A binder for this site on the phosphate import ATP-binding protein PstB 1 from Symbiobacterium thermophilum faces a mixed chemical problem: exposed hydrophobic side chains lie among arginines and asparagines, so covering one kind of group means approaching the other.

Target sequence: MDLYYGSYRALRSISLEIPANRVTALIGPSGCGKSSFLRCLNRMNDLIPGARVEGTITLDGADIYAPGVDVVALRRRVGMVFQRPNPFPMSIYDNVAYGPRIHGERRKAVLDEIVEQSLRGAALWDEVKDRLHRSALGLSGGQQQRLCIARSLAVKPEVLLMDEPASALDPISTAKIEELIRELRAQYSIVIVTHNMQQAARISDYTAFFLSGELIEHGPTGTIFTNPKDQRTEDYITGRFG

Starting minibinder, 77 residues: SSDEEAPRKKVEKLILKEIEVYLEQEDAERLRELFYVLLVHWDVDDEFLRDMEELLKKTDNKRMREIFEKFKRQVLQ

Here is the predicted structure of the unmutated complex.
Amino acid sequence: MDLYYGSYRALRSISLEIPANRVTALIGPSGCGKSSFLRCLNRMNDLIPGARVEGTITLDGADIYAPGVDVVALRRRVGMVFQRPNPFPMSIYDNVAYGPRIHGERRKAVLDEIVEQSLRGAALWDEVKDRLHRSALGLSGGQQQRLCIARSLAVKPEVLLMDEPASALDPISTAKIEELIRELRAQYSIVIVTHNMQQAARISDYTAFFLSGELIEHGPTGTIFTNPKDQRTEDYITGRFG
Amino acid sequence: SSDEEAPRKKVEKLILKEIEVYLEQEDAERLRELFYVLLVHWDVDDEFLRDMEELLKKTDNKRMREIFEKFKRQVLQ
């Protein structure tokens, strides 16, 4: 696939298969294209004026850029977690329940179950179960991030995209997010953008290295970090540039 | 709007203030992130969309208004 901003070719002939129920880490220097690639996978780039994608991106064999694709349905199937938590300014319960509610679920008992299961799936339930109707804005940054994950889980996605999900968090919260990602891969396909090589090595099954809008190398994480085939990959992960 | 919508309208007023901050900061990325979250997790009605449009008309930033027009098109699909 290619990505253009006007006449500028930001991503250059990227071909990558993302295995189901695995964690794939995208690494590379700032401006390399890893976040731009991530955002193509659920068409978040549709919100960028002048952005267009050439080539094919498929989900379960279906081209996500085909004519007539229901983008709202796609974005429910392919969830997105941003670097900074973005809970709505309302209760913990409502942050999780509102998505299922607007998509047709109005029965309180069913919504209560969805909220509990989503918060358990994000490893947050036991921390907040006695205060679900309190404002989400009162949570710590790490708790807010896990709430945003729970909000995504509530609409039953297949893929979770994460753009530096722990970079703004303290070490304890970072460890909780990393453990959560390892647990979620049993049910979800996960693609994560990170500049933290140690994080990529700890949590991912596959790693893809991007440089200057190109995919330089990808493969099993252990192989990439111990025996990369491209000198540029080795130089990046060893820090020889600086 | 009905009394049952008043808490929703209070939340939307706070979201409009958040949009205003992003417009002042010229933070296109945060604006797009907010619009993405609204497209997936919020029921954007005509009143809320009009309120957003009025905020976007006040900015001189053509790029920010183009981002809103792409969002608006997707809401109206």
């Amino acid at each position: 696939m290619d990505l253009y901003y006007g006449s500028y070719r930001a991503l250059r002939s990227i071909s990558l298969e993302i295995p189901a129920n695995r964690v794939t880490a995208l690494i590379g220097p700032s401006g390399c294209g890893k976040s731009s690639f991530l955002r193509c996978l659920n068409r978040m780039n549709d919100l960028i004026p002048g952005a267009r994608v050439e080539g094919t991106i498929t989900l379960d064999g279906a081209d996500i850029y085909a004519p007539g694709v229901d983008v709202v349905a796609l974005r429910r199937r392919v969830g997105m977690v941003f670097q900074r938590p973005n809970p709505f300014p309302m209760s913990i319960y409502d942050n999780v329940a509102y998505g299922p509610r607007i998509h047709g679920e109005r029965r309180k008992a069913v919504l209560d179950e969805i909220v509990e299961q989503s918060l358990r799936g994000a490893a947050l339930w036991d921390e907040v179960k006695d205060r679900l109707h309190r404002s989400a804005l009162g949570l710590s940054g790490g708790q807010q991030q896990r709430l945003c994950i729970a909000r995504s889980l509530a609409v039953k996605p297949e893929v979770l995209l994460m753009d530096e999900p722990a970079s703004a968090l303290d070490p304890i919260s970072t460890a909780k997010i990393e453990e959560l990602i390892r647990e979620l891969r049993a049910q979800y396909s996960i693609v994560i953008v990170t500049h933290n090589m140690q994080q990529a090595a700890r949590i991912s099954d596959y790693t893809a290295f991007f440089l200057s809008g190109e995919l330089i190398e990808h493969g099993p994480t252990g192989t990439i970090f111990t025996n990369p085939k491209d000198q540029r990959t080795e130089d990046y992960i060893t820090g020889r540039f600086g | 709007s009905s009394d049952e919508e008043a808490p929703r309208k209070k939340v939307e007023k706070l979201i409009l203030k958040e949009i205003e901050v992003y417009l002042e900061q010229e933070d296109a990325e945060r604006l797009r992130e907010l619009f993405y979250v609204l497209l997936v997790h919020w029921d954007v009605d005509d009143e809320f969309l009009r309120d957003m449009e009025e905020l976007l008309k006040k900015t001189d930033n053509k790029r920010m208004r183009e981002i809103f027009e792409k969002f608006k098109r997707q809401v109206l699909q």

The structures here are modeled rather than measured, so read every effect on binding as a prediction. Each candidate is built on, and compared with, the best design so far.

What does R8K+R32L+W42M+M64H do? Predicted binding is about unchanged, so the starting design stays. In the binder's second helix, Leu32 keeps arginine's contacts with target Leu47 and Ile48 and adds Met44. In the following loop, Met42 covers target Phe88, Met90 and Tyr98, as tryptophan does. Binder positions 8 and 64 hardly engage the target.

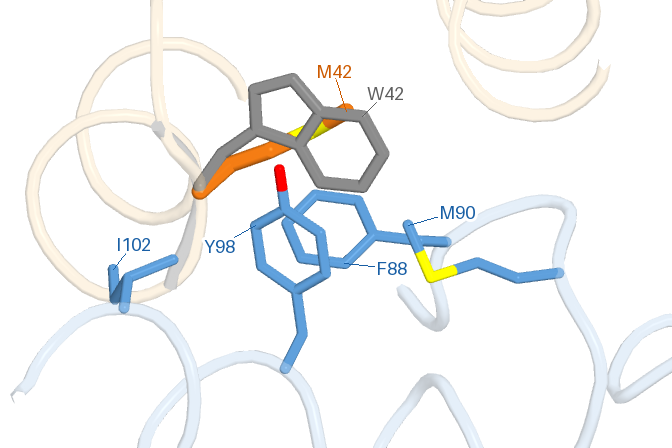
W42M is shown beside target Phe88, Met90 and Tyr98, with the old side chain gray, the new one orange and target residues blue. In every panel, a dashed line is a polar contact in that particular model; a bond that most other predictions lack is treated as absent in the text.

How does H41F+I67M+Q74E fare? It is predicted to improve binding and becomes the best design so far. At the end of the binder's second helix, Phe41 retains histidine's contacts with target Phe88 and Arg151 and also reaches Ser152 and Val155. In the fourth helix, Met67 shifts from target Pro49 to Leu47, while binder Glu74 replaces a hydrogen bond to target Arg75 with a salt bridge, despite nearby target Asp46. Fuller nonpolar packing and charge pairing may both contribute.

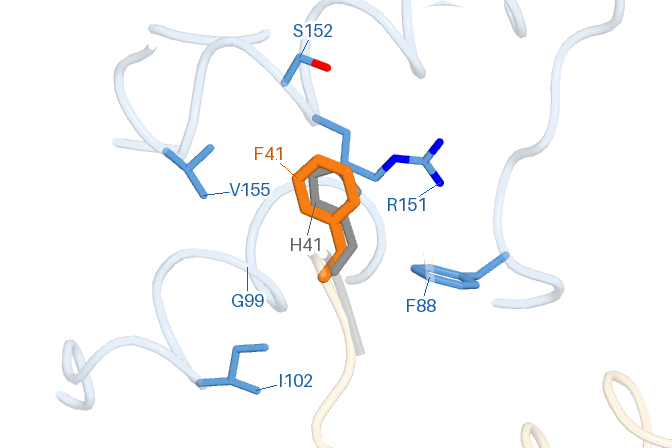
H41F is shown with target Phe88, Arg151, Ser152 and Val155.

What follows from Y36Q+V37D+M67W+K70F? This candidate is predicted to impair binding severely. In the second helix, Gln36 loses tyrosine's contacts with target Arg75 and Met80. Binder Asp37 forms a salt bridge with target Arg151, but stripping water from a carboxylate beside target Phe88 may cost more than that repays. The two new aromatic rings lie against the target loop around Pro49 and could share the blame.

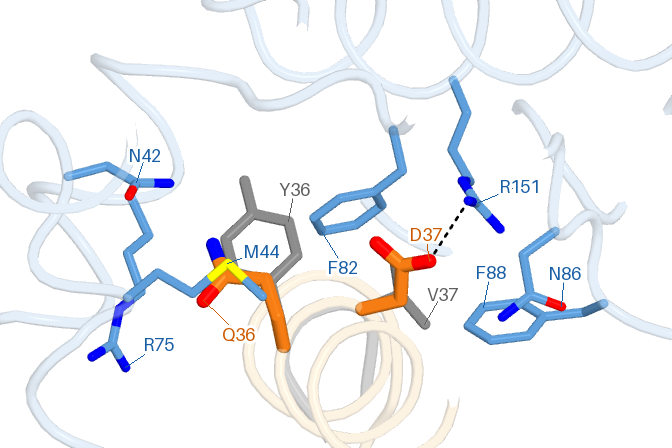
Y36Q and V37D appear with target Met44, Arg75, Phe88 and Arg151.

And Y36Q+V37S+K70Y+F71Y? These substitutions are also predicted to impair binding greatly. Replacing binder Tyr36 and Val37 with smaller polar residues plausibly weakens packing over target Met44, Phe82 and Phe88. However, the binder cannot be placed reliably, so no new contacts are available to test that idea.

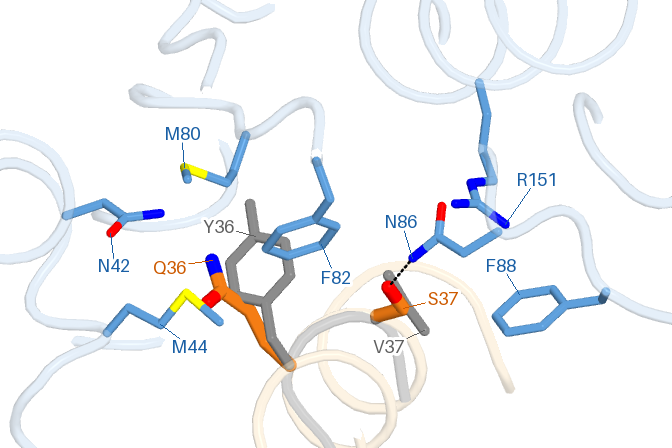
Y36Q and V37S appear with target Met44, Phe82 and Phe88.

What happens with D3Y+E33L+F41M+E74M? The set is predicted to impair binding sharply, and the modeled arrangement is uncertain. It removes the binder's Phe41 ring, the charge that pairs with target Arg75, and the glutamate resting on target Phe82. Any of these losses could matter.

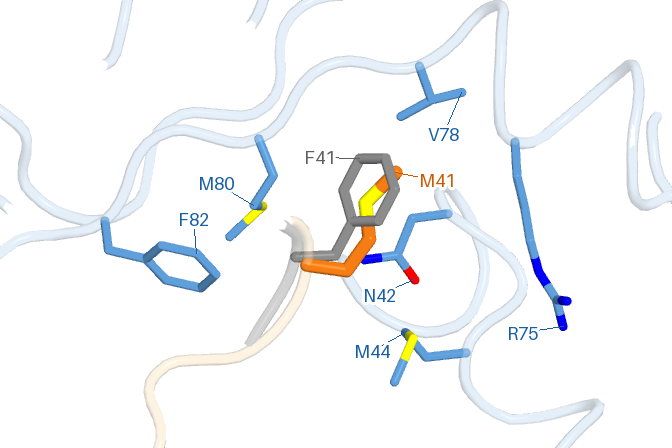
F41M is shown with the old binder laid onto the new pose, alongside target Met44, Arg75, Met80 and Phe82.

Does R32Y+Y36V+L39E shift the balance? Predicted binding stays about level, and the candidate is set aside. Binder Val36 gives up tyrosine's contacts with target Arg75 and Met80. Meanwhile, binder Tyr32 adds a hydrogen bond to the target's Met44 backbone, and binder Glu39 exchanges packing against target Leu47 for a salt bridge with Arg75. Gains along this helix may offset the missing ring.

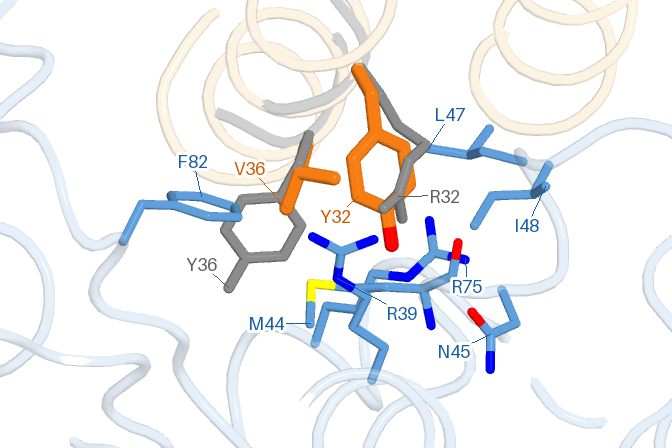
R32Y and Y36V are drawn with target Arg39, Met44, Leu47 and Phe82.

Where does Y36L+F41H+R63Y+M67I lead? It is predicted to impair binding. Binder Leu36 keeps tyrosine's packing partners but cannot hydrogen bond to the target's Met80 backbone. Two adopted substitutions are also reversed: binder His41 loses target Ser152, and binder Ile67 returns from target Leu47 to Pro49. This fits a preference for phenylalanine at 41 without isolating it.

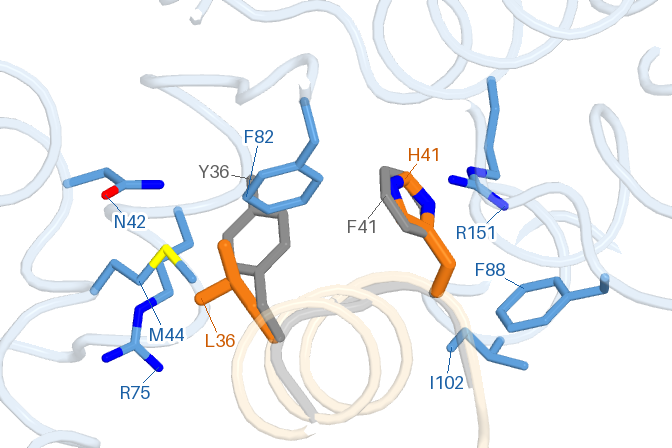
Y36L and F41H are drawn with target Met44, Phe82, Phe88 and Arg151.

What about S2N+R30H+V37E? This combination is predicted to impair binding. Like aspartate, binder Glu37 pairs with target Arg151 while lying against Phe88, again suggesting that charge is costly there. Early in the second helix, His30 also loses arginine's hydrogen bonds to the backbone of target Arg84 and Pro85.

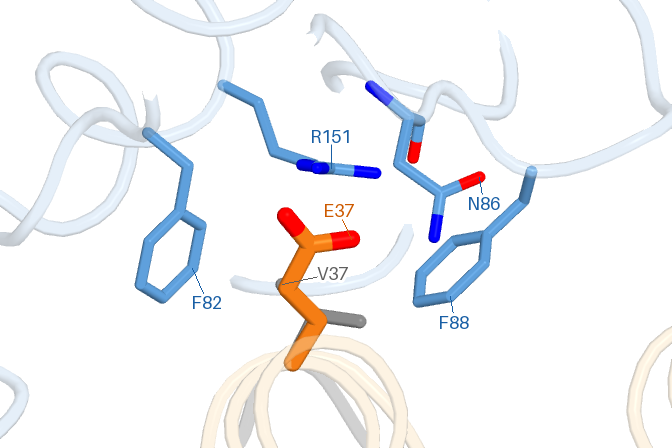
V37E is shown among target Phe82, Asn86, Phe88 and Arg151.

How does L34I+Y36F+V37T compare? Little changes in predicted binding, so it is not kept. Binder Phe36 preserves the ring's packing without the hydrogen bond to target Met80. Binder Thr37, similar in shape to valine, stays against target Phe88 and adds a hydrogen bond to Asn86. Position 34 has no lasting target contact.

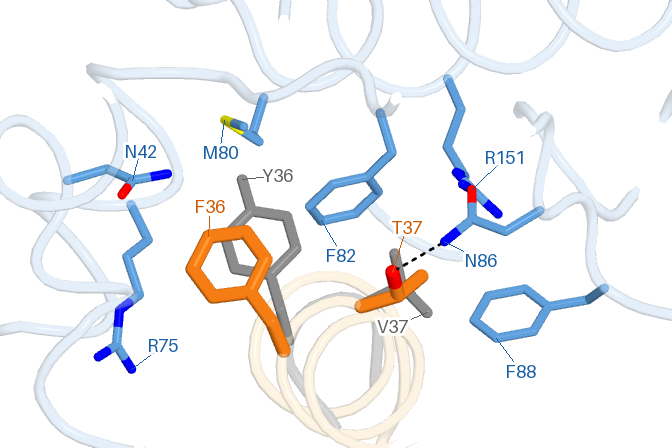
Y36F and V37T appear with target Met80, Phe82, Asn86 and Phe88.

What comes of P7K+V37T+W42Y? The trio is predicted to improve binding and is carried forward. Binder Thr37 again hydrogen bonds to target Asn86, offering polarity without charge. Binder Tyr42 takes over tryptophan's contacts with target Phe88, Met90 and Tyr98, while Lys7 in the binder's first helix has no steady partner. Since V37T also occurs in the preceding, neutral candidate, the contacts do not fully explain the gain.

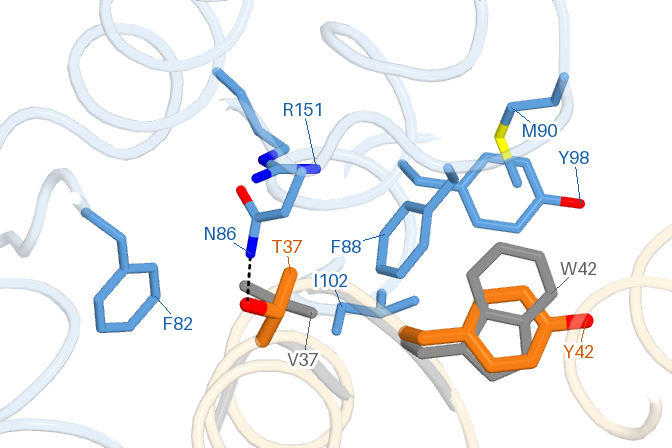
W42Y and V37T appear with target Asn86, Phe88, Met90 and Tyr98.

Does D46A+K62Q+R63F make a difference? Binding is predicted to remain much the same, and the best design so far stands. In the fourth helix, Phe63 touches target Ile48 as well as arginine's partner Pro49, but polar contacts with target Arg84 disappear elsewhere. Binder positions 46 and 62 make no consistent target contact.

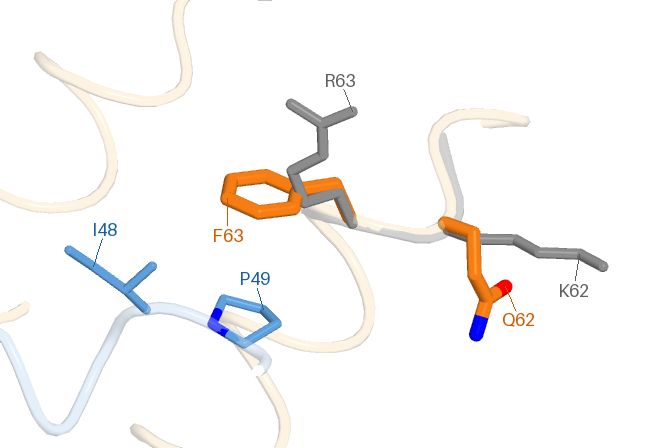
R63F and K62Q are shown with target Ile48 and Pro49.

What is the effect of S2P+A28S+R32L+R63F? It is predicted to improve binding slightly, and all four substitutions are kept. Binder Leu32 still covers target Met44, Leu47 and Ile48 but removes a positive charge near target Arg39, which may relieve repulsion. Binder Phe63 rests on target Pro49, and positions 2 and 28 lack steady contacts. Both R32L and R63F occur in earlier neutral candidates, so neither earns sole credit.

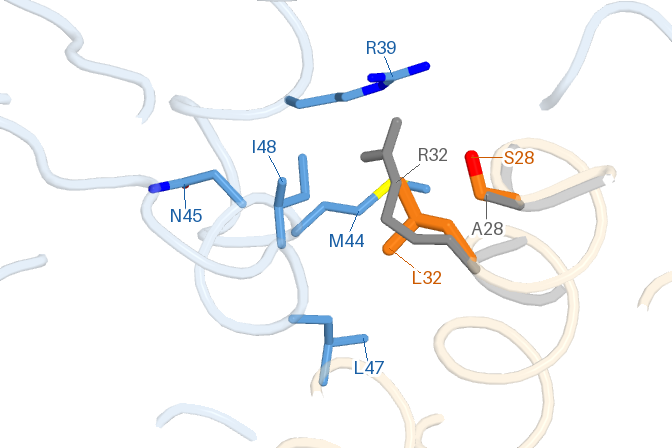
R32L and A28S are shown with target Arg39, Met44, Leu47 and Ile48.

How does the design respond to R30Y+Y36F+M67Q? The change is predicted to impair binding severely, leaving no dependable bound geometry. Y36F is tolerated in an earlier candidate, so suspicion falls more on replacing binder Arg30, beside target Arg84, or binder Met67, against target Pro49, or on the combination.

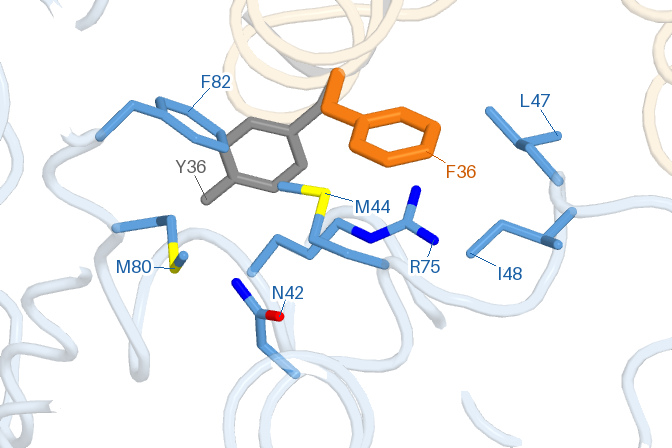
Y36F is drawn with target Asn42, Met44, Arg75, Met80 and Phe82.

What does T37D+L39A+M67W bring? It is predicted to impair binding greatly. Binder Asp37 trades the hydrogen bond to target Asn86 for a salt bridge with Arg151, and the short binder Ala39 no longer reaches target Leu47. An acid at 37 again looks unfavorable, although bulky Trp67, lying on target Ile48 and Pro49, accompanies aspartate both times.

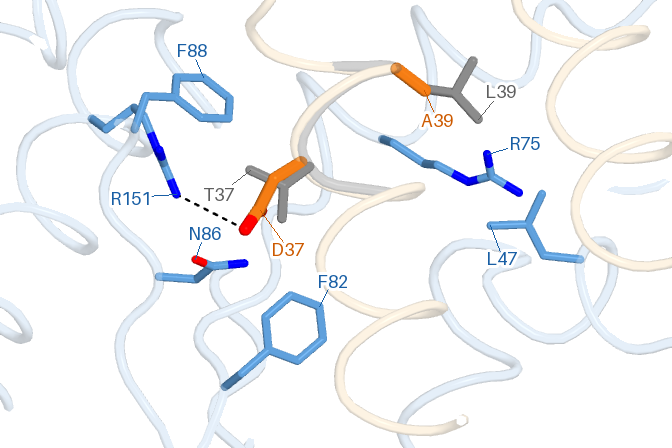
T37D and L39A are drawn with target Leu47, Asn86, Phe88 and Arg151.

And Q25K+E26Q+E29Q+L55T? Predicted binding barely moves, so the candidate is not adopted. Binder Gln29, near the start of the second helix, loses glutamate's salt bridge with target Arg39; the other three positions lack stable target contacts. That bridge may be dispensable, or regained polar contacts with target Arg84 and Pro85 may compensate.

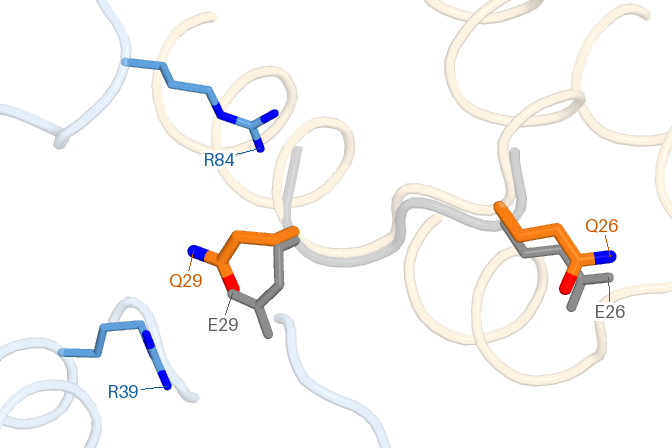
E29Q and E26Q appear with target Arg39 and Arg84.

What results from L14G+Y42M+D46A? No appreciable change in binding is predicted, and the best design so far stays. In the first helix, Gly14 gives up most of leucine's contact with target Pro89. Binder Met42 covers target Phe88, Met90 and Tyr98 as tyrosine does, suggesting that this patch does not require an aromatic partner.

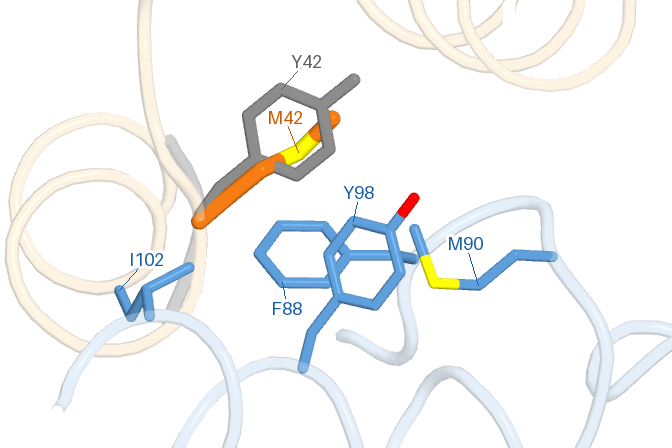
Y42M appears with target Phe88, Met90, Tyr98 and Ile102.

The overall best design carries S2P+P7K+A28S+R32L+V37T+H41F+W42Y+R63F+I67M+Q74E. Together these substitutions are predicted to improve binding greatly over the start, with a confidently modeled interface.

Final sequence: SPDEEAKRKKVEKLILKEIEVYLEQEDSERLLELFYTLLVFYDVDDEFLRDMEELLKKTDNKFMREMFEKFKREVLQ

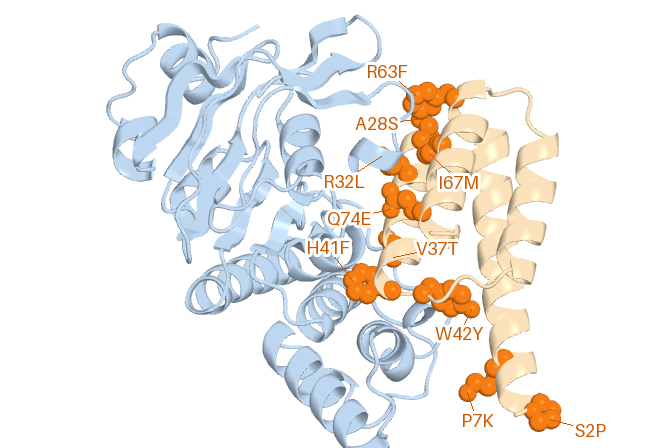
The whole final complex is shown with the target pale blue, the binder pale orange and side chains that differ from the start as orange spheres.

The predictions favor an interface carried by the binder's second helix and the loop after it, though grouped substitutions make each preference an inference. Position 41 appears best served by phenylalanine, spanning target Phe88 and Val155. Position 37 suits a small, uncharged residue, with threonine able to hydrogen bond to target Asn86. Tyrosine at 36 covers target Met44, Met80 and Phe82, although phenylalanine or valine is tolerated in some combinations. Leucine at 32 offers nonpolar packing without repelling target Arg39, and position 42 accepts tyrosine, tryptophan or methionine.

On the fourth helix, the favored design places hydrophobic residues at 63 and 67 against target Pro49, and glutamate at 74 opposite target Arg75. The predictions disfavor combinations that put glutamine at 36 or replace binder Phe41 or Met67. They also consistently disfavor candidates with an acid at 37, even though it forms a salt bridge.